# Side-chain swaps in a minibinder against a SiaC family protein

The target is a SiaC family regulatory phosphoprotein domain-containing protein from Cytophagales.

Target sequence: MDTLYLEATKYTPEVKLDADKGIFELMGSMYPEYCEEFLQPVLAWFGVYRNRPNRETKVSIRLEYINTDCTRTLYNLFLTLKKIPNTRVVWLYPTEGGKDMKEMGEDYAEDLDLPFEIKNVGK

The binder is a 74-residue miniprotein that meets it with two helices.

Starting binder: MTPAEKREQKRELLKAQYPERVEALSKKFIDKVSKVLNEASGEEQARLFQKAAKIYVADVRQAKAEYLEALKNV

The site on the target combines helical residues (E37, F38, Q40, P41, A44, W45, V48), a strand (T3 to L6) and loop residues (M1, D2, E33, Y34). Every structure and binding effect here is a computer prediction, not a measurement. Each mutant is made from, and compared with, the working design, meaning the best binder so far.

## L37F and K54A

Q: What happens when binder L37 gains a ring and K54 shrinks to alanine?

A: The mutant underperforms badly in silico and is dropped. Beforehand, L37 in helix 1 rests against target V48, while K54 in helix 2 grazes target Y5 and L6. Afterward, the binder cannot be placed reliably. Phenylalanine may be too bulky here, but the effects of the two swaps cannot be separated.

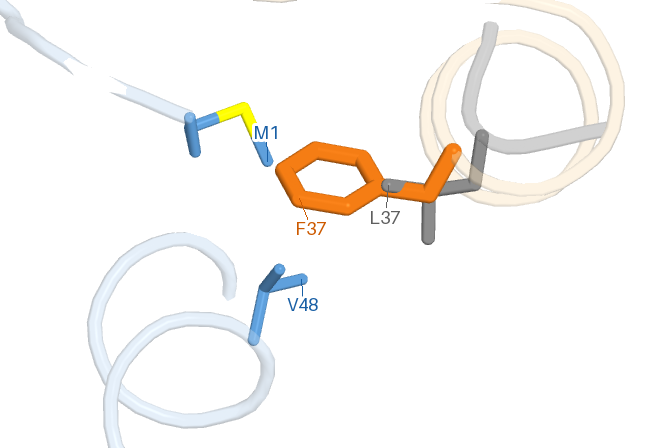
L37F overlaid on the working design's pose, with the old side chain gray, the new one orange, and target M1 and V48 blue. Only one of the repeated predictions is pictured each time, with dashes for its possible hydrogen bonds; the discussion ignores those that don't recur across predictions.

## E43Y

Q: How does tyrosine fare in place of binder E43?

A: It underperforms in silico, so glutamate stays. E43, in helix 2, only brushes target D2, and tyrosine finds no lasting partner. So small a change in contacts does not explain the decline.

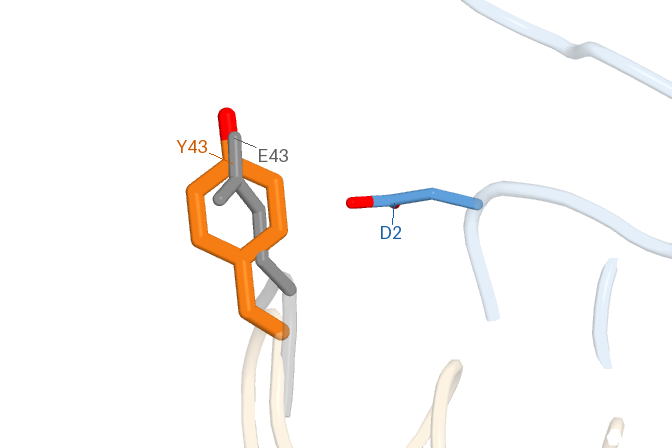
E43Y beside target D2.

## F29M and Q50F

Q: What follows from methionine at binder position 29 and phenylalanine at 50?

A: The pair underperforms in silico and is discarded. F29 in helix 1 originally lies against target P41, and Q50 in helix 2 contacts target Y5 and hydrogen-bonds to its backbone. The mutant has no dependable docking arrangement. A phenylalanine side chain cannot make that hydrogen bond, though losing the ring at 29 could also matter.

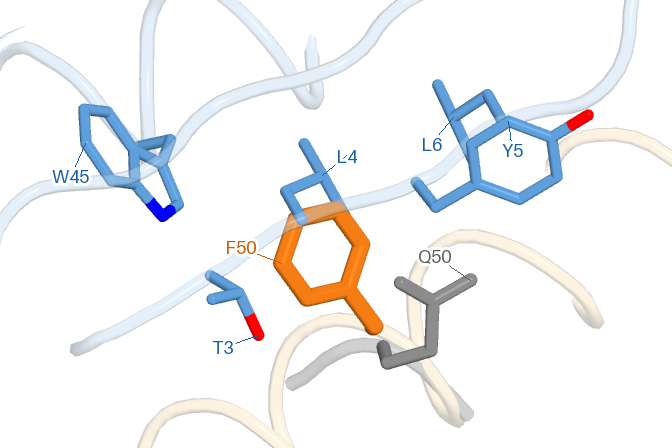
Q50F overlaid on the working design's pose, near target T3, L4, Y5, L6 and W45.

## A53R

Q: What does exchanging binder A53 for arginine do?

A: In silico, this mutant underperforms by a wide margin, and alanine is retained. A53 sits in helix 2 against target P41, whereas with arginine no trustworthy complex emerges. A spot that fits a methyl group probably has little room for a long, charged chain.

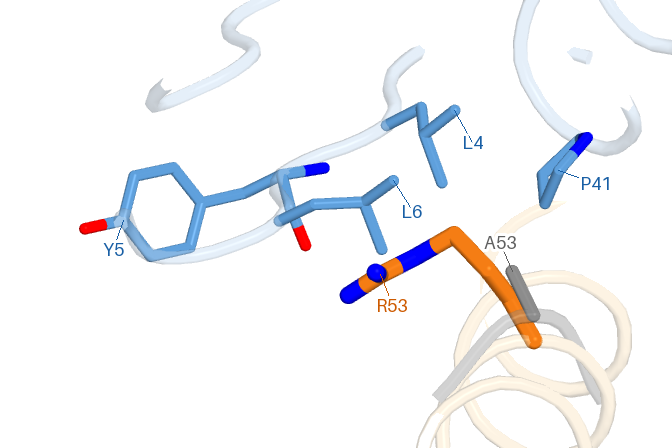
A53R overlaid on the working design's pose, near target L4, Y5, L6 and P41.

## K54E

Q: What comes of reversing the charge at binder position 54?

A: The mutant outperforms in silico and becomes the working design. Lysine skims target Y5 and L6, and glutamate skims only Y5. Elsewhere, binder F29 gains contact with target A44. With no new salt bridge to account for it, the benefit may reflect a small shift in how the binder sits.

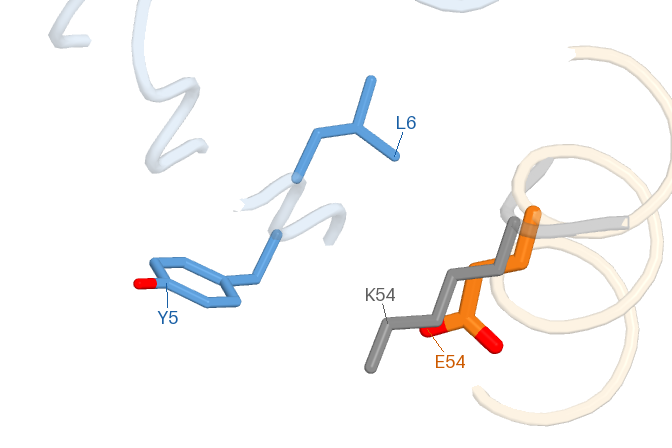
K54E beside target Y5 and L6.

## V57L

Q: How does the binder respond when V57 becomes leucine?

A: It outperforms the working design in silico, and the swap is carried forward. From helix 2, valine only just reaches target P41, while leucine nestles against target L6, F38 and P41. The extra carbon plausibly fills a hydrophobic space between the target's strand and helix.

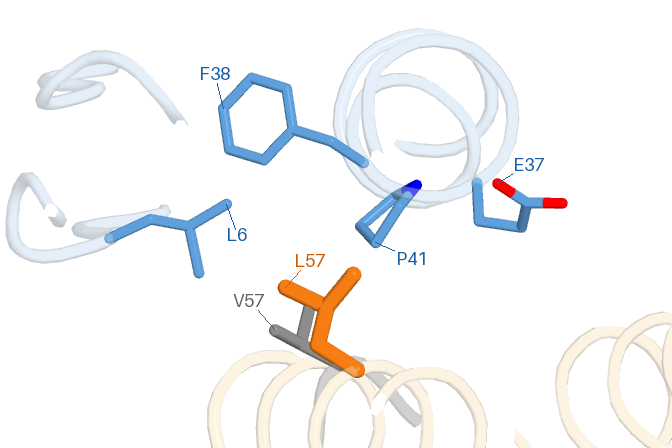
V57L among target L6, E37, F38 and P41.

## V22L and K64H

Q: What results from leucine at binder position 22 together with histidine at 64?

A: The combination outperforms in silico, and both swaps join the working design. In helix 1, L22 leans on target E37 as valine does. In helix 2, K64 touches target E33, whereas H64 hydrogen-bonds to E33 and lies against both it and target Y34. A polar ring seems suited to this acidic, aromatic loop, but neither swap is tested alone.

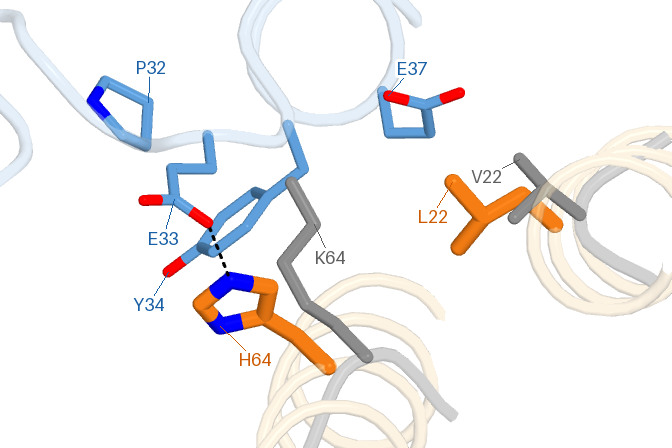
K64H and V22L with target P32, E33, Y34 and E37.

## H64Y

Q: What if binder H64 becomes tyrosine?

A: The two perform about equally in silico, so histidine remains. Tyrosine keeps the contacts with target E33 and Y34 but gives up the hydrogen bond to E33. That bond may be dispensable, or the larger ring may compensate for it.

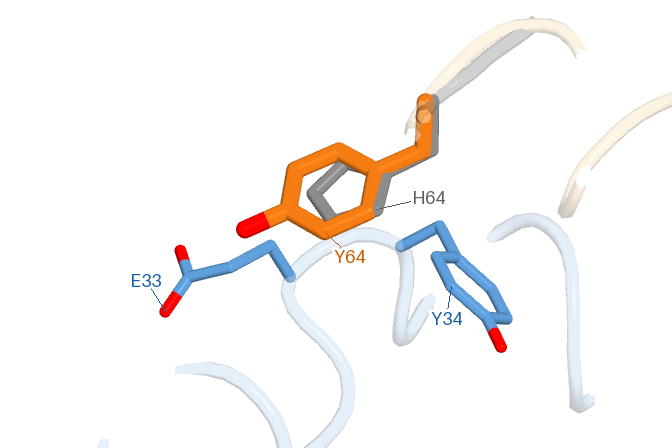
H64Y beside target E33 and Y34.

## M1P and A46S

Q: How do proline at the binder's first position and serine at 46 affect it?

A: The mutant roughly matches the working design in silico and is not adopted. Binder position 1, in a loop, has no persistent target contact with either residue. In helix 2, A46 grazes target D2 and T3, and serine forms a hydrogen bond to the D2 backbone without evident benefit.

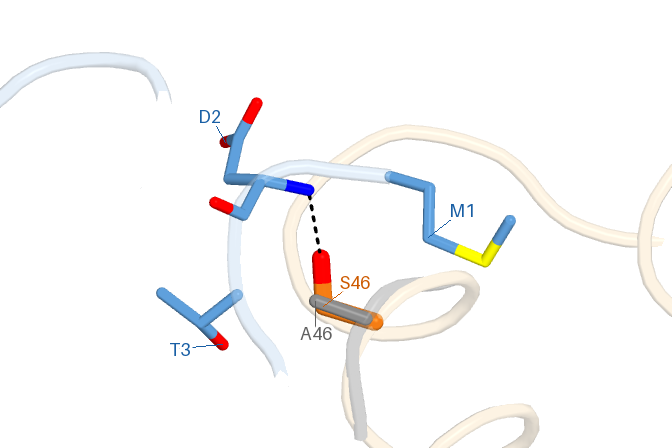
A46S near target M1, D2 and T3.

## S26L and I30L

Q: What is the effect of leucines at binder positions 26 and 30 in helix 1?

A: Performance in silico is essentially unchanged, and neither swap is kept. Position 26 trades a hydrogen bond to target Q40 for packing against it, and position 30 shifts its faint contact from target Q40 to A44. Binder Y56 also loses its hydrogen bond to the backbone of target E37. The added packing may offset the lost bonds.

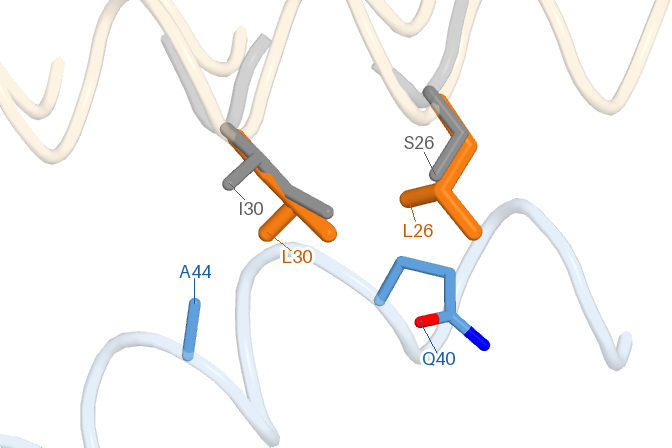
S26L and I30L beside target Q40 and A44.

## A46S

Q: What does serine at binder position 46 do by itself?

A: It comes out about level in silico, so alanine stays. Light contact with target D2 and T3 again gives way to a hydrogen bond to the D2 backbone. Such a bond may gain little because both partners must give up bonds to water.

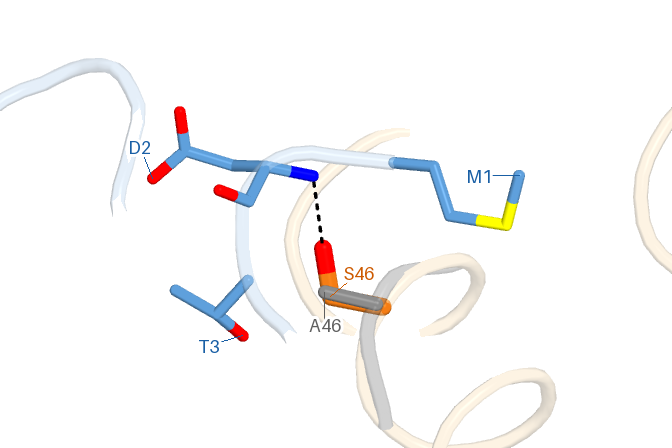
A46S alone, with target M1, D2 and T3.

## T2S

Q: How does serine compare with threonine at binder position 2?

A: The mutant is on a par with the working design in silico and is set aside. Neither side chain in this loop engages the target consistently.

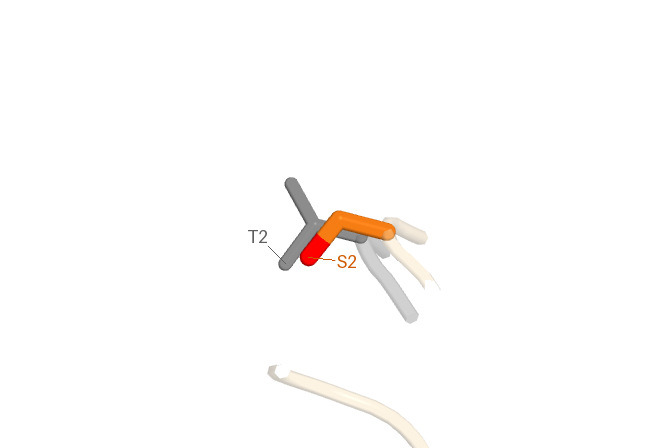
T2S, with no target residue near enough to draw.

## K10E

Q: What happens when binder K10 in helix 1 becomes glutamate?

A: Little changes in silico, and lysine is retained. Neither residue holds a target contact, so the charge here probably has little influence on the interface.

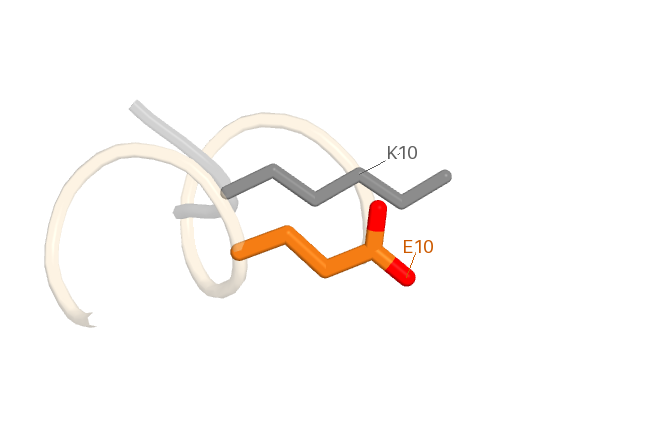
K10E, with no target residue close enough to show.

## L57F

Q: What does an aromatic ring do at binder position 57?

A: Phenylalanine underperforms in silico, leaving leucine in place. Leucine meets target L6, F38 and P41, but the mutant docks differently, with its ring against target A44 and W45. The original space probably fits leucine better than either the shorter valine or a broad, rigid ring.

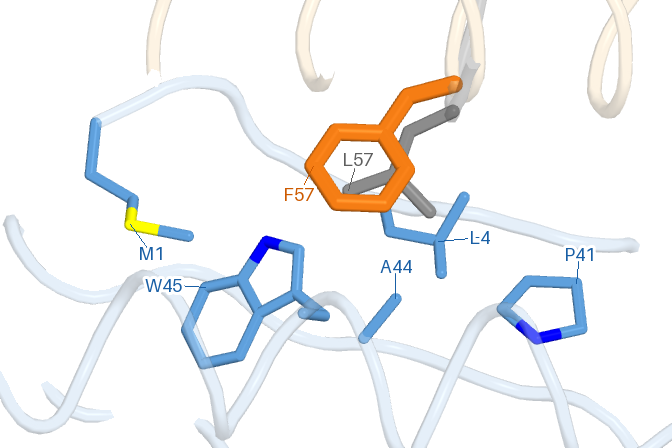
L57F with the binders overlaid, near target M1, L4, P41, A44 and W45.

## Q50Y

Q: How does the binder fare with tyrosine replacing Q50?

A: It underperforms heavily in silico, and glutamine stays. Glutamine touches target Y5 and bonds to its backbone. In the mutant's altered arrangement, tyrosine instead contacts target V48 and N51 and hydrogen-bonds to N51. Consistent with the earlier mutant containing Q50F, this suggests that a ring cannot replace the slender amide along the target strand.

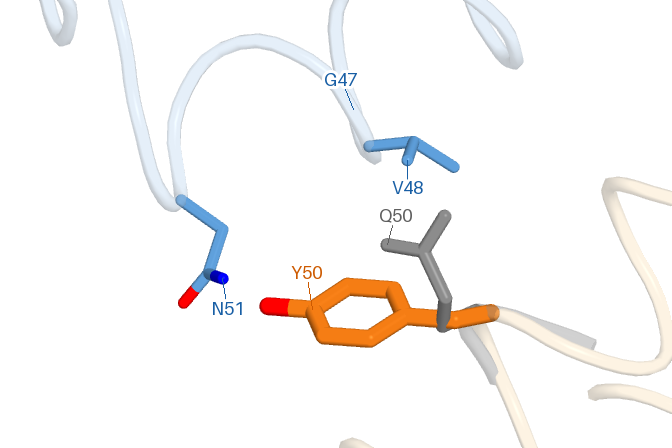
Q50Y with the binders overlaid, near target G47, V48 and N51.

## F29E and L57D

Q: What follows when binder F29 and L57 both become acidic?

A: The mutant underperforms severely in silico and is dropped. In the working design, F29 covers target Q40 and P41, and L57 meets target L6, F38 and P41. After the swaps, no convincing placement is found. Burying charges against this largely nonpolar surface is probably costly, although each swap's share is unknown.

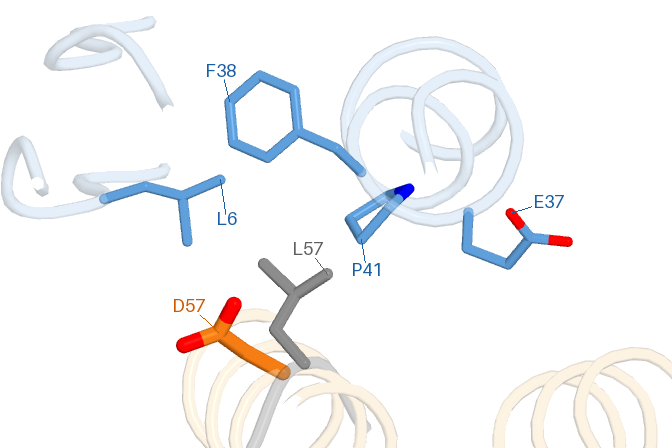
L57D overlaid on the working design's pose, near target L6, E37, F38 and P41.

## The resulting design

The best design carries V22L, K54E, V57L and K64H. It far outperforms the starting binder in silico, and its interface is predicted with confidence.

Final binder: MTPAEKREQKRELLKAQYPERLEALSKKFIDKVSKVLNEASGEEQARLFQKAAEIYLADVRQAHAEYLEALKNV

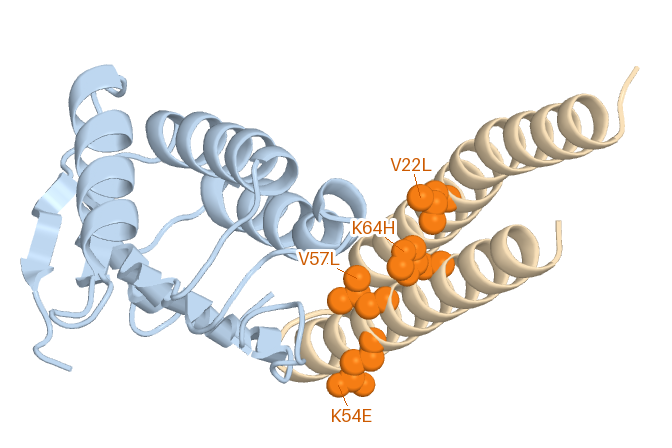
The final complex, with the target pale blue, the binder pale orange and the side chains that differ from the start as orange spheres.

## What this target wants

The predictions favor a hydrophobic core around target P41. The binder supplies small A53, medium-sized L57 and aromatic F29, F49 and Y56, with L37 reaching target V48 nearby. F49 and Y56 are never swapped, so their importance is inferred from contacts alone.

Modelled hydrogen bonds border this core. Binder Q45 and Q50 reach the backbone of target M1 and Y5 respectively, while binder S26 and Y56 engage target Q40, with Y56 also bonding to the backbone of target E37. Beside target E33 and Y34, histidine and tyrosine serve about equally at binder position 64, both tested with binder L22 present. Glutamate is favored over lysine at binder position 54, for unclear reasons.

On the binder, the predictions disfavor arginine at 53, phenylalanine at 57, tyrosine at 43 or 50, and the pairs L37F with K54A, F29M with Q50F, and F29E with L57D. They offer little reward for an extra hydrogen bond at 46 or for the swaps tried away from the interface.